The target is a PF07308 family protein from Fusobacteriaceae, and the sequence used here may represent a single domain of it.

Target sequence: MTNNDVLRRVRYALRINDKAMMEVFKLGGMNISLEELTALLSKPEDENFKTCNNKTLDVFLSGLITYKRGPQKNAPEKTEEVPNNKNINNYILRKLKIALAFRSEDMIDAFKTGGINMSESELSAIFRRPDHKNYREAGDKYVRVFIKGITELFRGEK

Its binding site was made up of helices and neighboring loops, drawn from the first third of the chain and from the C-terminal end. Charged side chains dominated this surface, with a few hydrophobic ones among them. The binder was a 65-residue miniprotein that faced the site with two helices.

Starting binder: MTKAERAERDRRNLRTFLVGYSQNMALASKRGSPEAALKKARREIDFFMEMMREQREADAAEDAQ

The predicted pose of the binder on its target:
Amino acid sequence: MTNNDVLRRVRYALRINDKAMMEVFKLGGMNISLEELTALLSKPEDENFKTCNNKTLDVFLSGLITYKRGPQKNAPEKTEEVPNNKNINNYILRKLKIALAFRSEDMIDAFKTGGINMSESELSAIFRRPDHKNYREAGDKYVRVFIKGITELFRGEK
Amino acid sequence: MTKAERAERDRRNLRTFLVGYSQNMALASKRGSPEAALKKARREIDFFMEMMREQREADAAEDAQ
């Protein structure tokens, strides 16, 4: 699952139209045009396709936190640098947890809905800092399943 | 989930897609060429159809349980 896929699927799950998507990027520190947004939302086979790198995805996810939860009065810019390709999946899951105001049980319920039974100890390992001895690198499957899960929860009825 | 509940969910998901889609196309019609807007429209529809297929697959997996 590429960063472009994450962008498209989170946009769908949360029902964010293009005007709001541009506002999310602005809140994360990047003024993008509708043309640039369209390119980021396109597939690789499309002539206008633009690869969403980790920095661009970070801008989106950080802006999504502000968009969903309002200005972060005491949350300075932070702290952790844009993650490398090894750690990007853990970062995606952590930022989405924050943006959705999910507790651990909400995260586990989303994973279960998407098809993975996740323990609290596995989840804790995914959210540790990368230098922790019990840190667990999240594979692409975990991001795919989590986003599938929140899509069903927010667009399903129950 | 019952067959009736799934049908209601699917209709609701289509309605909310069409609202966002209409807003997106209104914006695109003001900002670019007609050809670019129509290509964007086709991609939005193709993506929604992909999401419908994935929902159908998830429903089938649930029924197999």

All structures and binding effects described here came from computation, with no measurement behind them. Each mutant was made from the best design so far, called the reference, and its mutations were kept only if it improved on that design.

The first mutant changed lysine 40 to histidine and glutamate 54 to aspartate, both in the binder's second helix. Lys40 had formed a salt bridge with target Asp18 and had hydrogen-bonded to and rested against target Thr38, while Glu54 had paired with target Arg9. The combination was computed to be strongly unfavorable, and no reliable binding mode emerged. Histidine is mostly uncharged and both replacements are shorter, so either salt bridge may have failed.

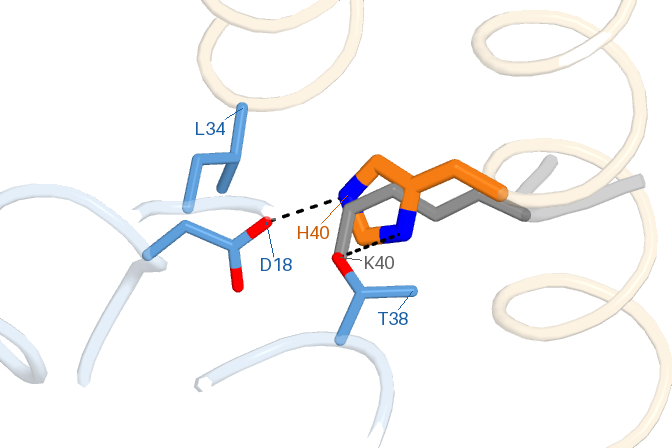
Lysine 40 to histidine near target Asp18, Leu34 and Thr38, with the old side chain in gray, the new one in orange and target residues in blue. These views use one predicted model apiece and draw its polar contacts as dashes; the text follows the consensus of the predictions, so the two can differ.

In the same helix, arginine 43 to tyrosine was combined with glutamate 54 to tyrosine. Arg43 had hydrogen-bonded to target Ser42 and lain against target Asp46 in a salt bridge, and Glu54 had its ion pair with target Arg9. This mutant was predicted to weaken binding greatly. Tyr43 lay against target Thr38 and Asp46, and Tyr54 hydrogen-bonded to target Arg9, but the binder shifted and its first helix lost contacts with target Arg155 and Gly156. The neutral rings may have held it in place less well than the charges had.

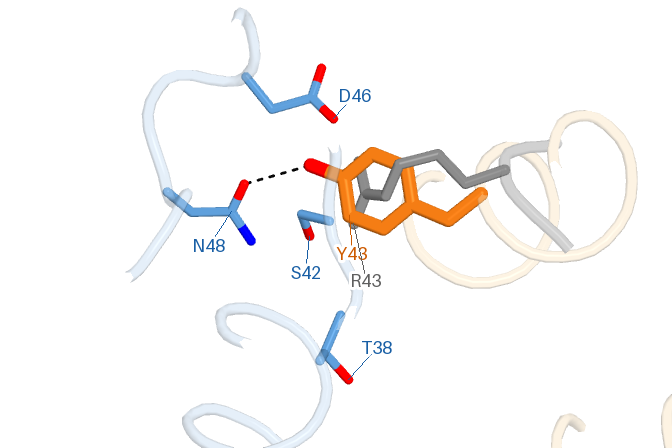
Arginine 43 to tyrosine, with target Thr38, Ser42, Asp46 and Asn48.

Binder Met51, which leaned on target Tyr12 from the second helix, was tested with methionine 51 to leucine. Conservative as it looks, the mutation was expected to hurt badly, and the binder could not be placed with confidence. A flexible, unbranched methionine may fit against the ring in a way that leucine cannot.

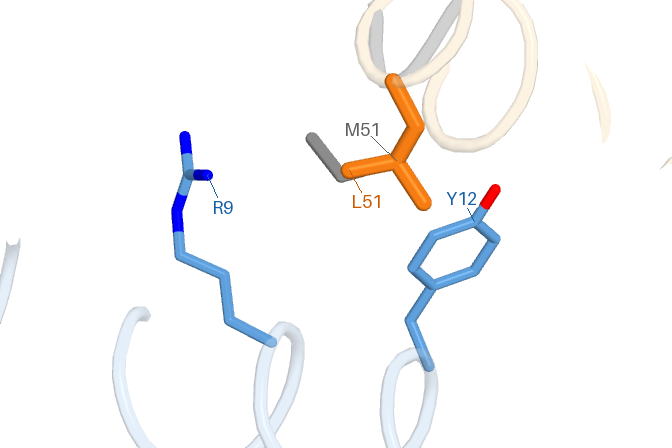
Methionine 51 to leucine, laid onto the reference pose, with target Arg9 and Tyr12.

In the first helix, asparagine 13 to aspartate came with alanine 28 to tryptophan. Asn13 had rested against target Arg155, and Ala28 had only grazed target Leu34. The pair was computed to be highly unfavorable, leaving no dependable model of the complex. Tryptophan may have been too bulky, although the new charge at position 13 could also have been responsible.

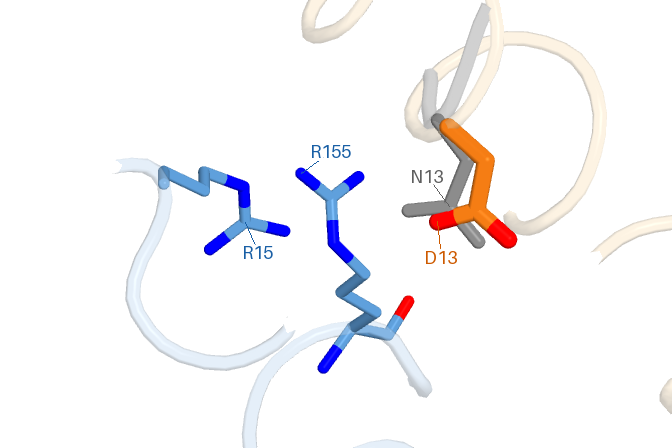
Asparagine 13 to aspartate, overlaid on the reference pose, with target Arg15 and Arg155.

Another first-helix mutant changed leucine 27 to lysine and alanine 28 to asparagine. Leu27 had nestled against target Lys19 and Leu34, with Ala28 at the edge of that contact. Binding was predicted to weaken sharply, and the binder's position became uncertain. Making both residues polar probably spoiled a small hydrophobic patch, and it may also have set a positive charge beside target Lys19.

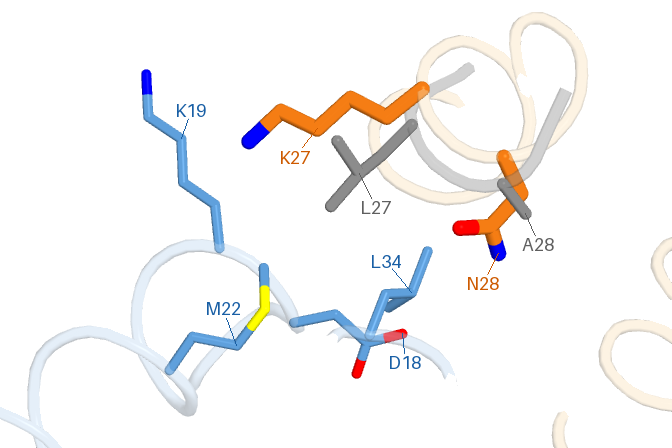
Leucine 27 to lysine and alanine 28 to asparagine, laid onto the reference pose, with target Asp18, Lys19, Met22 and Leu34.

At the binder's N-terminus, methionine 1 to glutamine replaced a loop residue that had no lasting contact with the target. It was expected to hurt severely, and no convincing complex was obtained. The contacts do not explain this result, which suggests caution in reading the other large losses.

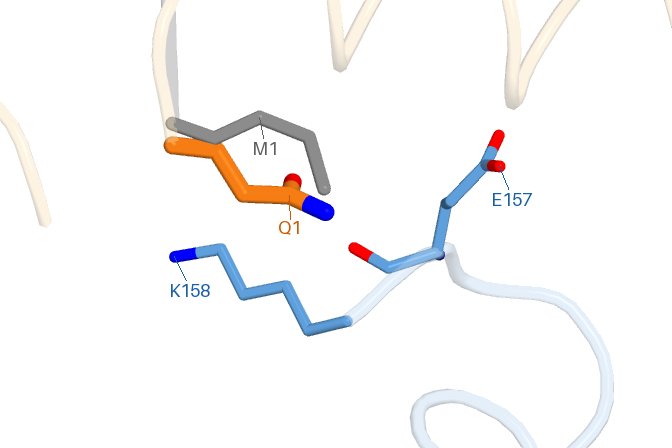
Methionine 1 to glutamine, overlaid on the reference pose, with target Glu157 and Lys158.

Glutamate 54 to arginine reversed the charge of the binder's partner for target Arg9. The effect was computed to be very unfavorable, with no well-defined binding mode. Replacing attraction with repulsion was the likely cause. Together with the aspartate and tyrosine mutants, this pointed toward a need for both negative charge and reach, though only arginine was tested alone.

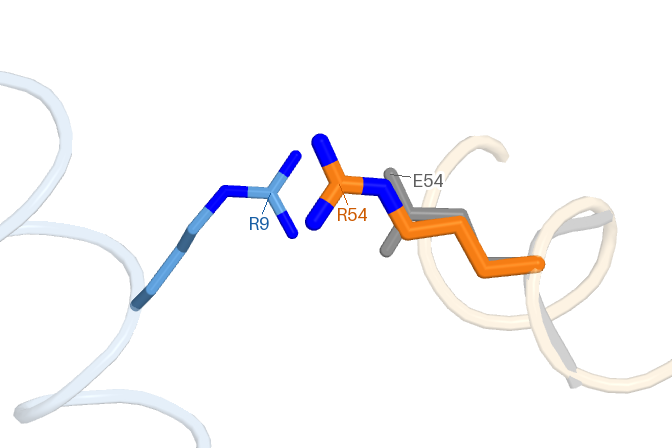
Glutamate 54 to arginine, laid onto the reference pose, with target Arg9.

Asparagine 24 to threonine altered a first-helix residue that sat against target Asp18 and hydrogen-bonded to its backbone. The mutation was predicted to weaken binding substantially, and the complex could not be modelled reliably. Threonine's short, branched side chain probably could not reproduce the amide's bond to the backbone.

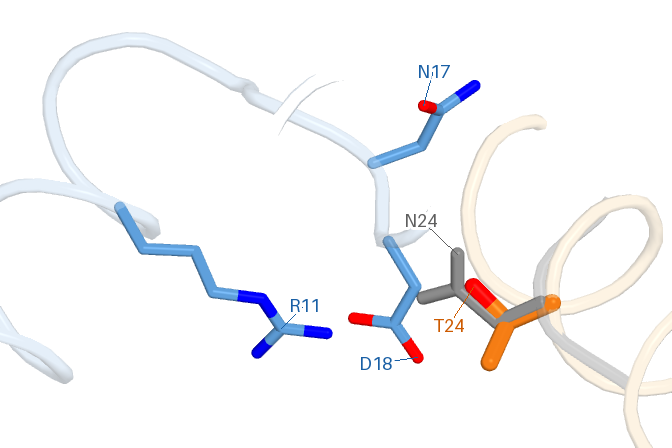
Asparagine 24 to threonine, overlaid on the reference pose, with target Arg11, Asn17 and Asp18.

Arginine 12 to histidine and glutamate 44 to arginine changed one residue in each helix. Binder Arg12 had hydrogen-bonded to the backbone of target Arg155, close to the like charge of target Arg15. Glu44 had formed a salt bridge with target Arg11 while lying near target Asp18. Together the mutations were expected to hurt considerably, and the binder had no settled position. Any relief of repulsion was perhaps outweighed by losing those bonds and facing target Arg11 with another arginine.

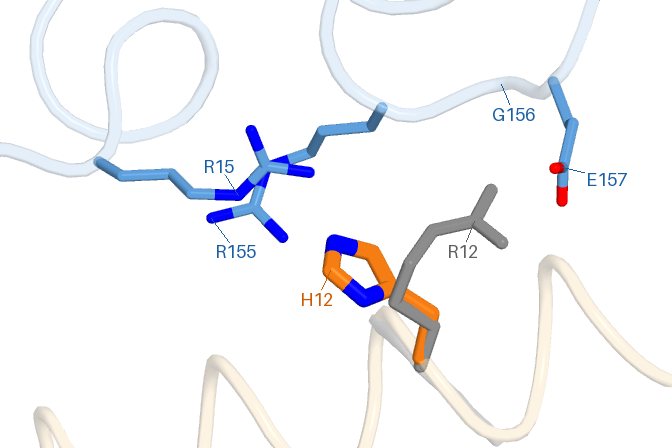
Arginine 12 to histidine, laid onto the reference pose, with target Arg15, Arg155, Gly156 and Glu157.

Arginine 43 to tyrosine then appeared alongside methionine 1 to aspartate. Met1 had made no steady contact, whereas Arg43 had engaged target Ser42 and Asp46. The result was computed to be about neutral, so the starting design remained the reference. Asp1 also stayed free of the target, and Tyr43 lay across target Thr38, Ser42 and Asp46. In the first helix, binder Arg9 and Asn13 lost their contacts while Arg12 moved against target Gly156, and in the second, Lys40 drew near the like charge of target Arg11. The ring's packing may have offset the lost salt bridge, which makes Tyr54 the likelier culprit in the earlier double tyrosine mutant.

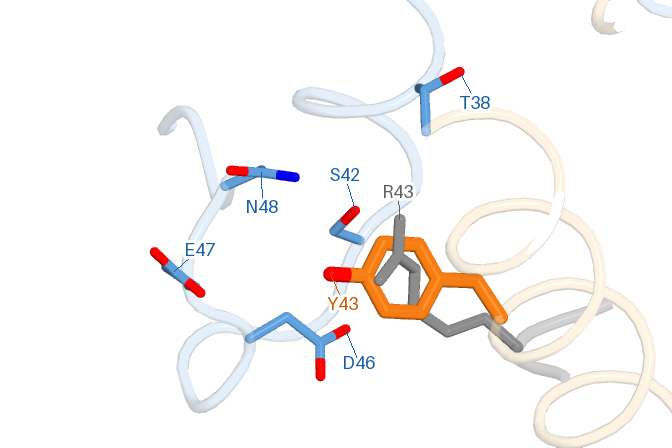
Arginine 43 to tyrosine, with target Thr38, Ser42, Asp46, Glu47 and Asn48.

Threonine 16 to aspartate changed a first-helix residue that touched target Arg15 and hydrogen-bonded to target Arg155. It was predicted to strengthen binding, and this mutant became the reference. Asp16 formed a salt bridge with target Arg15, while binder Arg12 gave up its hydrogen bond to the backbone of target Arg155. A carboxylate probably suited this arginine-rich region better than a neutral hydroxyl.

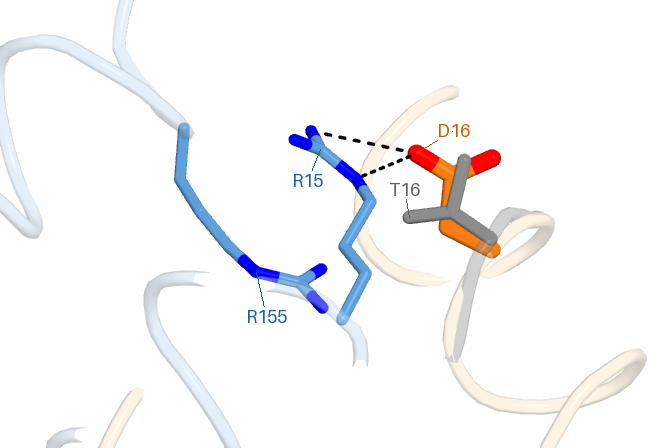
Threonine 16 to aspartate, with target Arg15 and Arg155.

Further along that helix, glutamine 23 to phenylalanine replaced the hydrogen-bond partner of target Asn17. The mutation was expected to hurt a great deal, and no trustworthy placement was found. A phenyl ring cannot replace the amide's hydrogen bond and was probably a poor match for this polar loop residue.

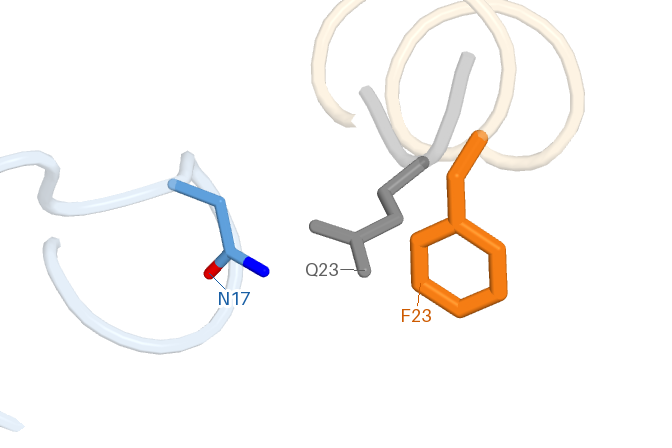
Glutamine 23 to phenylalanine, overlaid on the reference pose, with target Asn17.

Aspartate 16 to tryptophan exchanged the binder's new partner for target Arg15 for a large aromatic residue. This was computed to be strongly unfavorable, and the binding mode became uncertain. With aspartate ahead of threonine and tryptophan far behind, the position appeared to prefer a small side chain, ideally an acidic one.

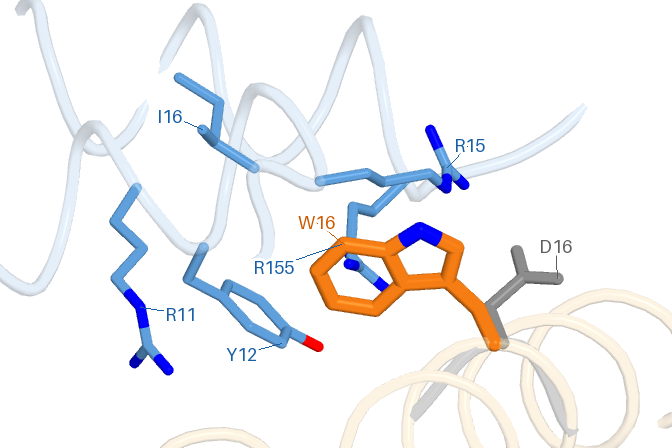
Aspartate 16 to tryptophan, laid onto the reference pose, with target Arg11, Tyr12, Arg15, Ile16 and Arg155.

In the second helix, phenylalanine 47 to glutamate replaced a ring that lay against target Arg8, Arg9 and Tyr12. Binding was predicted to weaken drastically, with no reliable complex. An acid might seem suited to nearby arginines, but their aliphatic stems and flat guanidinium groups also make good surfaces for a ring, and that packing probably mattered more.

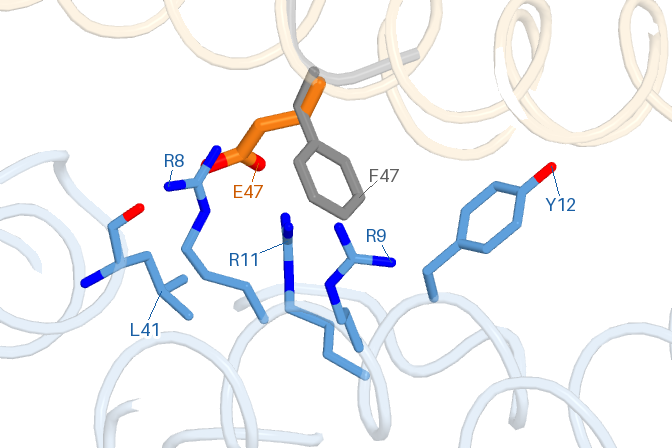
Phenylalanine 47 to glutamate, overlaid on the reference pose, with target Arg8, Arg9, Arg11, Tyr12 and Leu41.

Phenylalanine 47 to histidine was then paired with phenylalanine 48 to histidine. Both original rings had touched target Tyr12, and Phe47 had also covered target Arg8 and Arg9. The double mutation was expected to hurt heavily, and the binder could not be positioned with any certainty. Smaller, more polar rings probably made a poorer hydrophobic surface, though their separate effects were unknown.

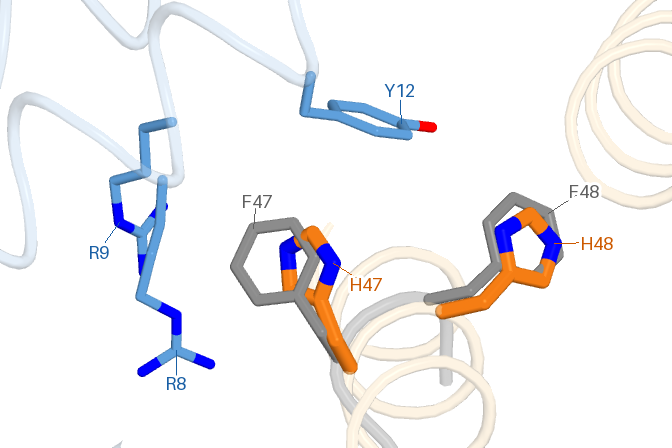
Phenylalanine 47 to histidine and phenylalanine 48 to histidine, laid onto the reference pose, with target Arg8, Arg9 and Tyr12.

Phenylalanine 47 to tyrosine added just a hydroxyl to the ring resting on target Arg8, Arg9 and Tyr12. Even this was computed to be highly unfavorable and gave no dependable binding mode. The hydroxyl may have lacked room or a partner. Every replacement tried here was more polar than phenylalanine, consistent with a snug, nonpolar contact.

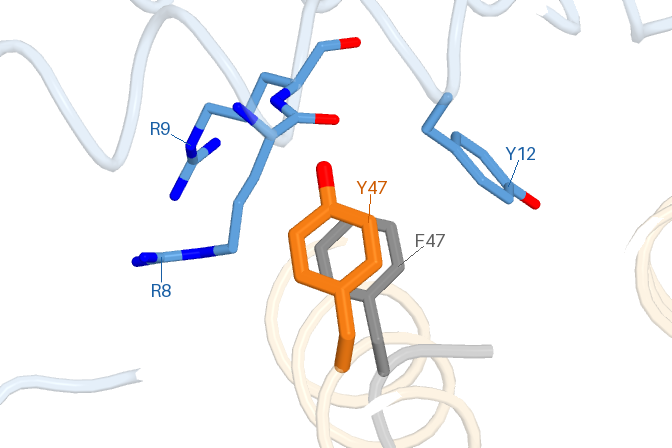
Phenylalanine 47 to tyrosine, with target Arg8, Arg9 and Tyr12.

Methionine 52 to glutamine and alanine 58 to serine changed two second-helix residues that had no persistent contact with the target. The pair was predicted to strengthen binding, and both mutations entered the reference. Gln52 hydrogen-bonded to target Tyr12, and Ser58 to target Glu152. Giving polar partners to residues within reach probably accounted for the gain, but neither mutation was tested alone.

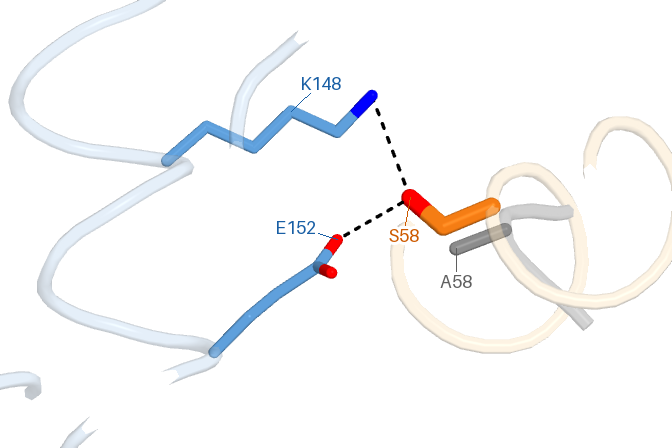
Alanine 58 to serine, with target Lys148 and Glu152.

That mutant was the best design overall, carrying threonine 16 to aspartate, methionine 52 to glutamine and alanine 58 to serine. Its interface was modelled with confidence, and it was predicted to bind far better than the starting design.

Final binder: MTKAERAERDRRNLRDFLVGYSQNMALASKRGSPEAALKKARREIDFFMEMQREQRESDAAEDAQ

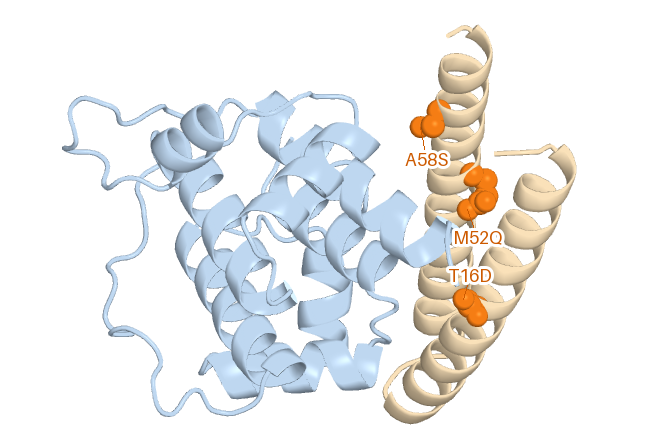
The whole final complex, with the target in pale blue, the binder in pale orange and the side chains that differ from the start as orange spheres.

For this target, the predictions favored a nonpolar cluster around target Tyr12, made of binder Phe47, Phe48 and Met51, and a smaller patch where binder Leu27 met target Lys19 and Leu34. Around these they favored matched charges: binder Asp16 for target Arg15, Glu54 for target Arg9 and, on the evidence of double mutants only, Glu44 for target Arg11 and Lys40 for target Asp18. Amides at binder positions 23 and 24 suited target Asn17 and the backbone of target Asp18, and Gln52 with Ser58 added hydrogen bonds to target Tyr12 and Glu152. Position 43 appeared to accept either arginine or tyrosine. The predictions argued against added polarity in the hydrophobic contacts, bulky rings at positions 16 and 23, a positive charge at 54, and branched replacements at 24 and 51.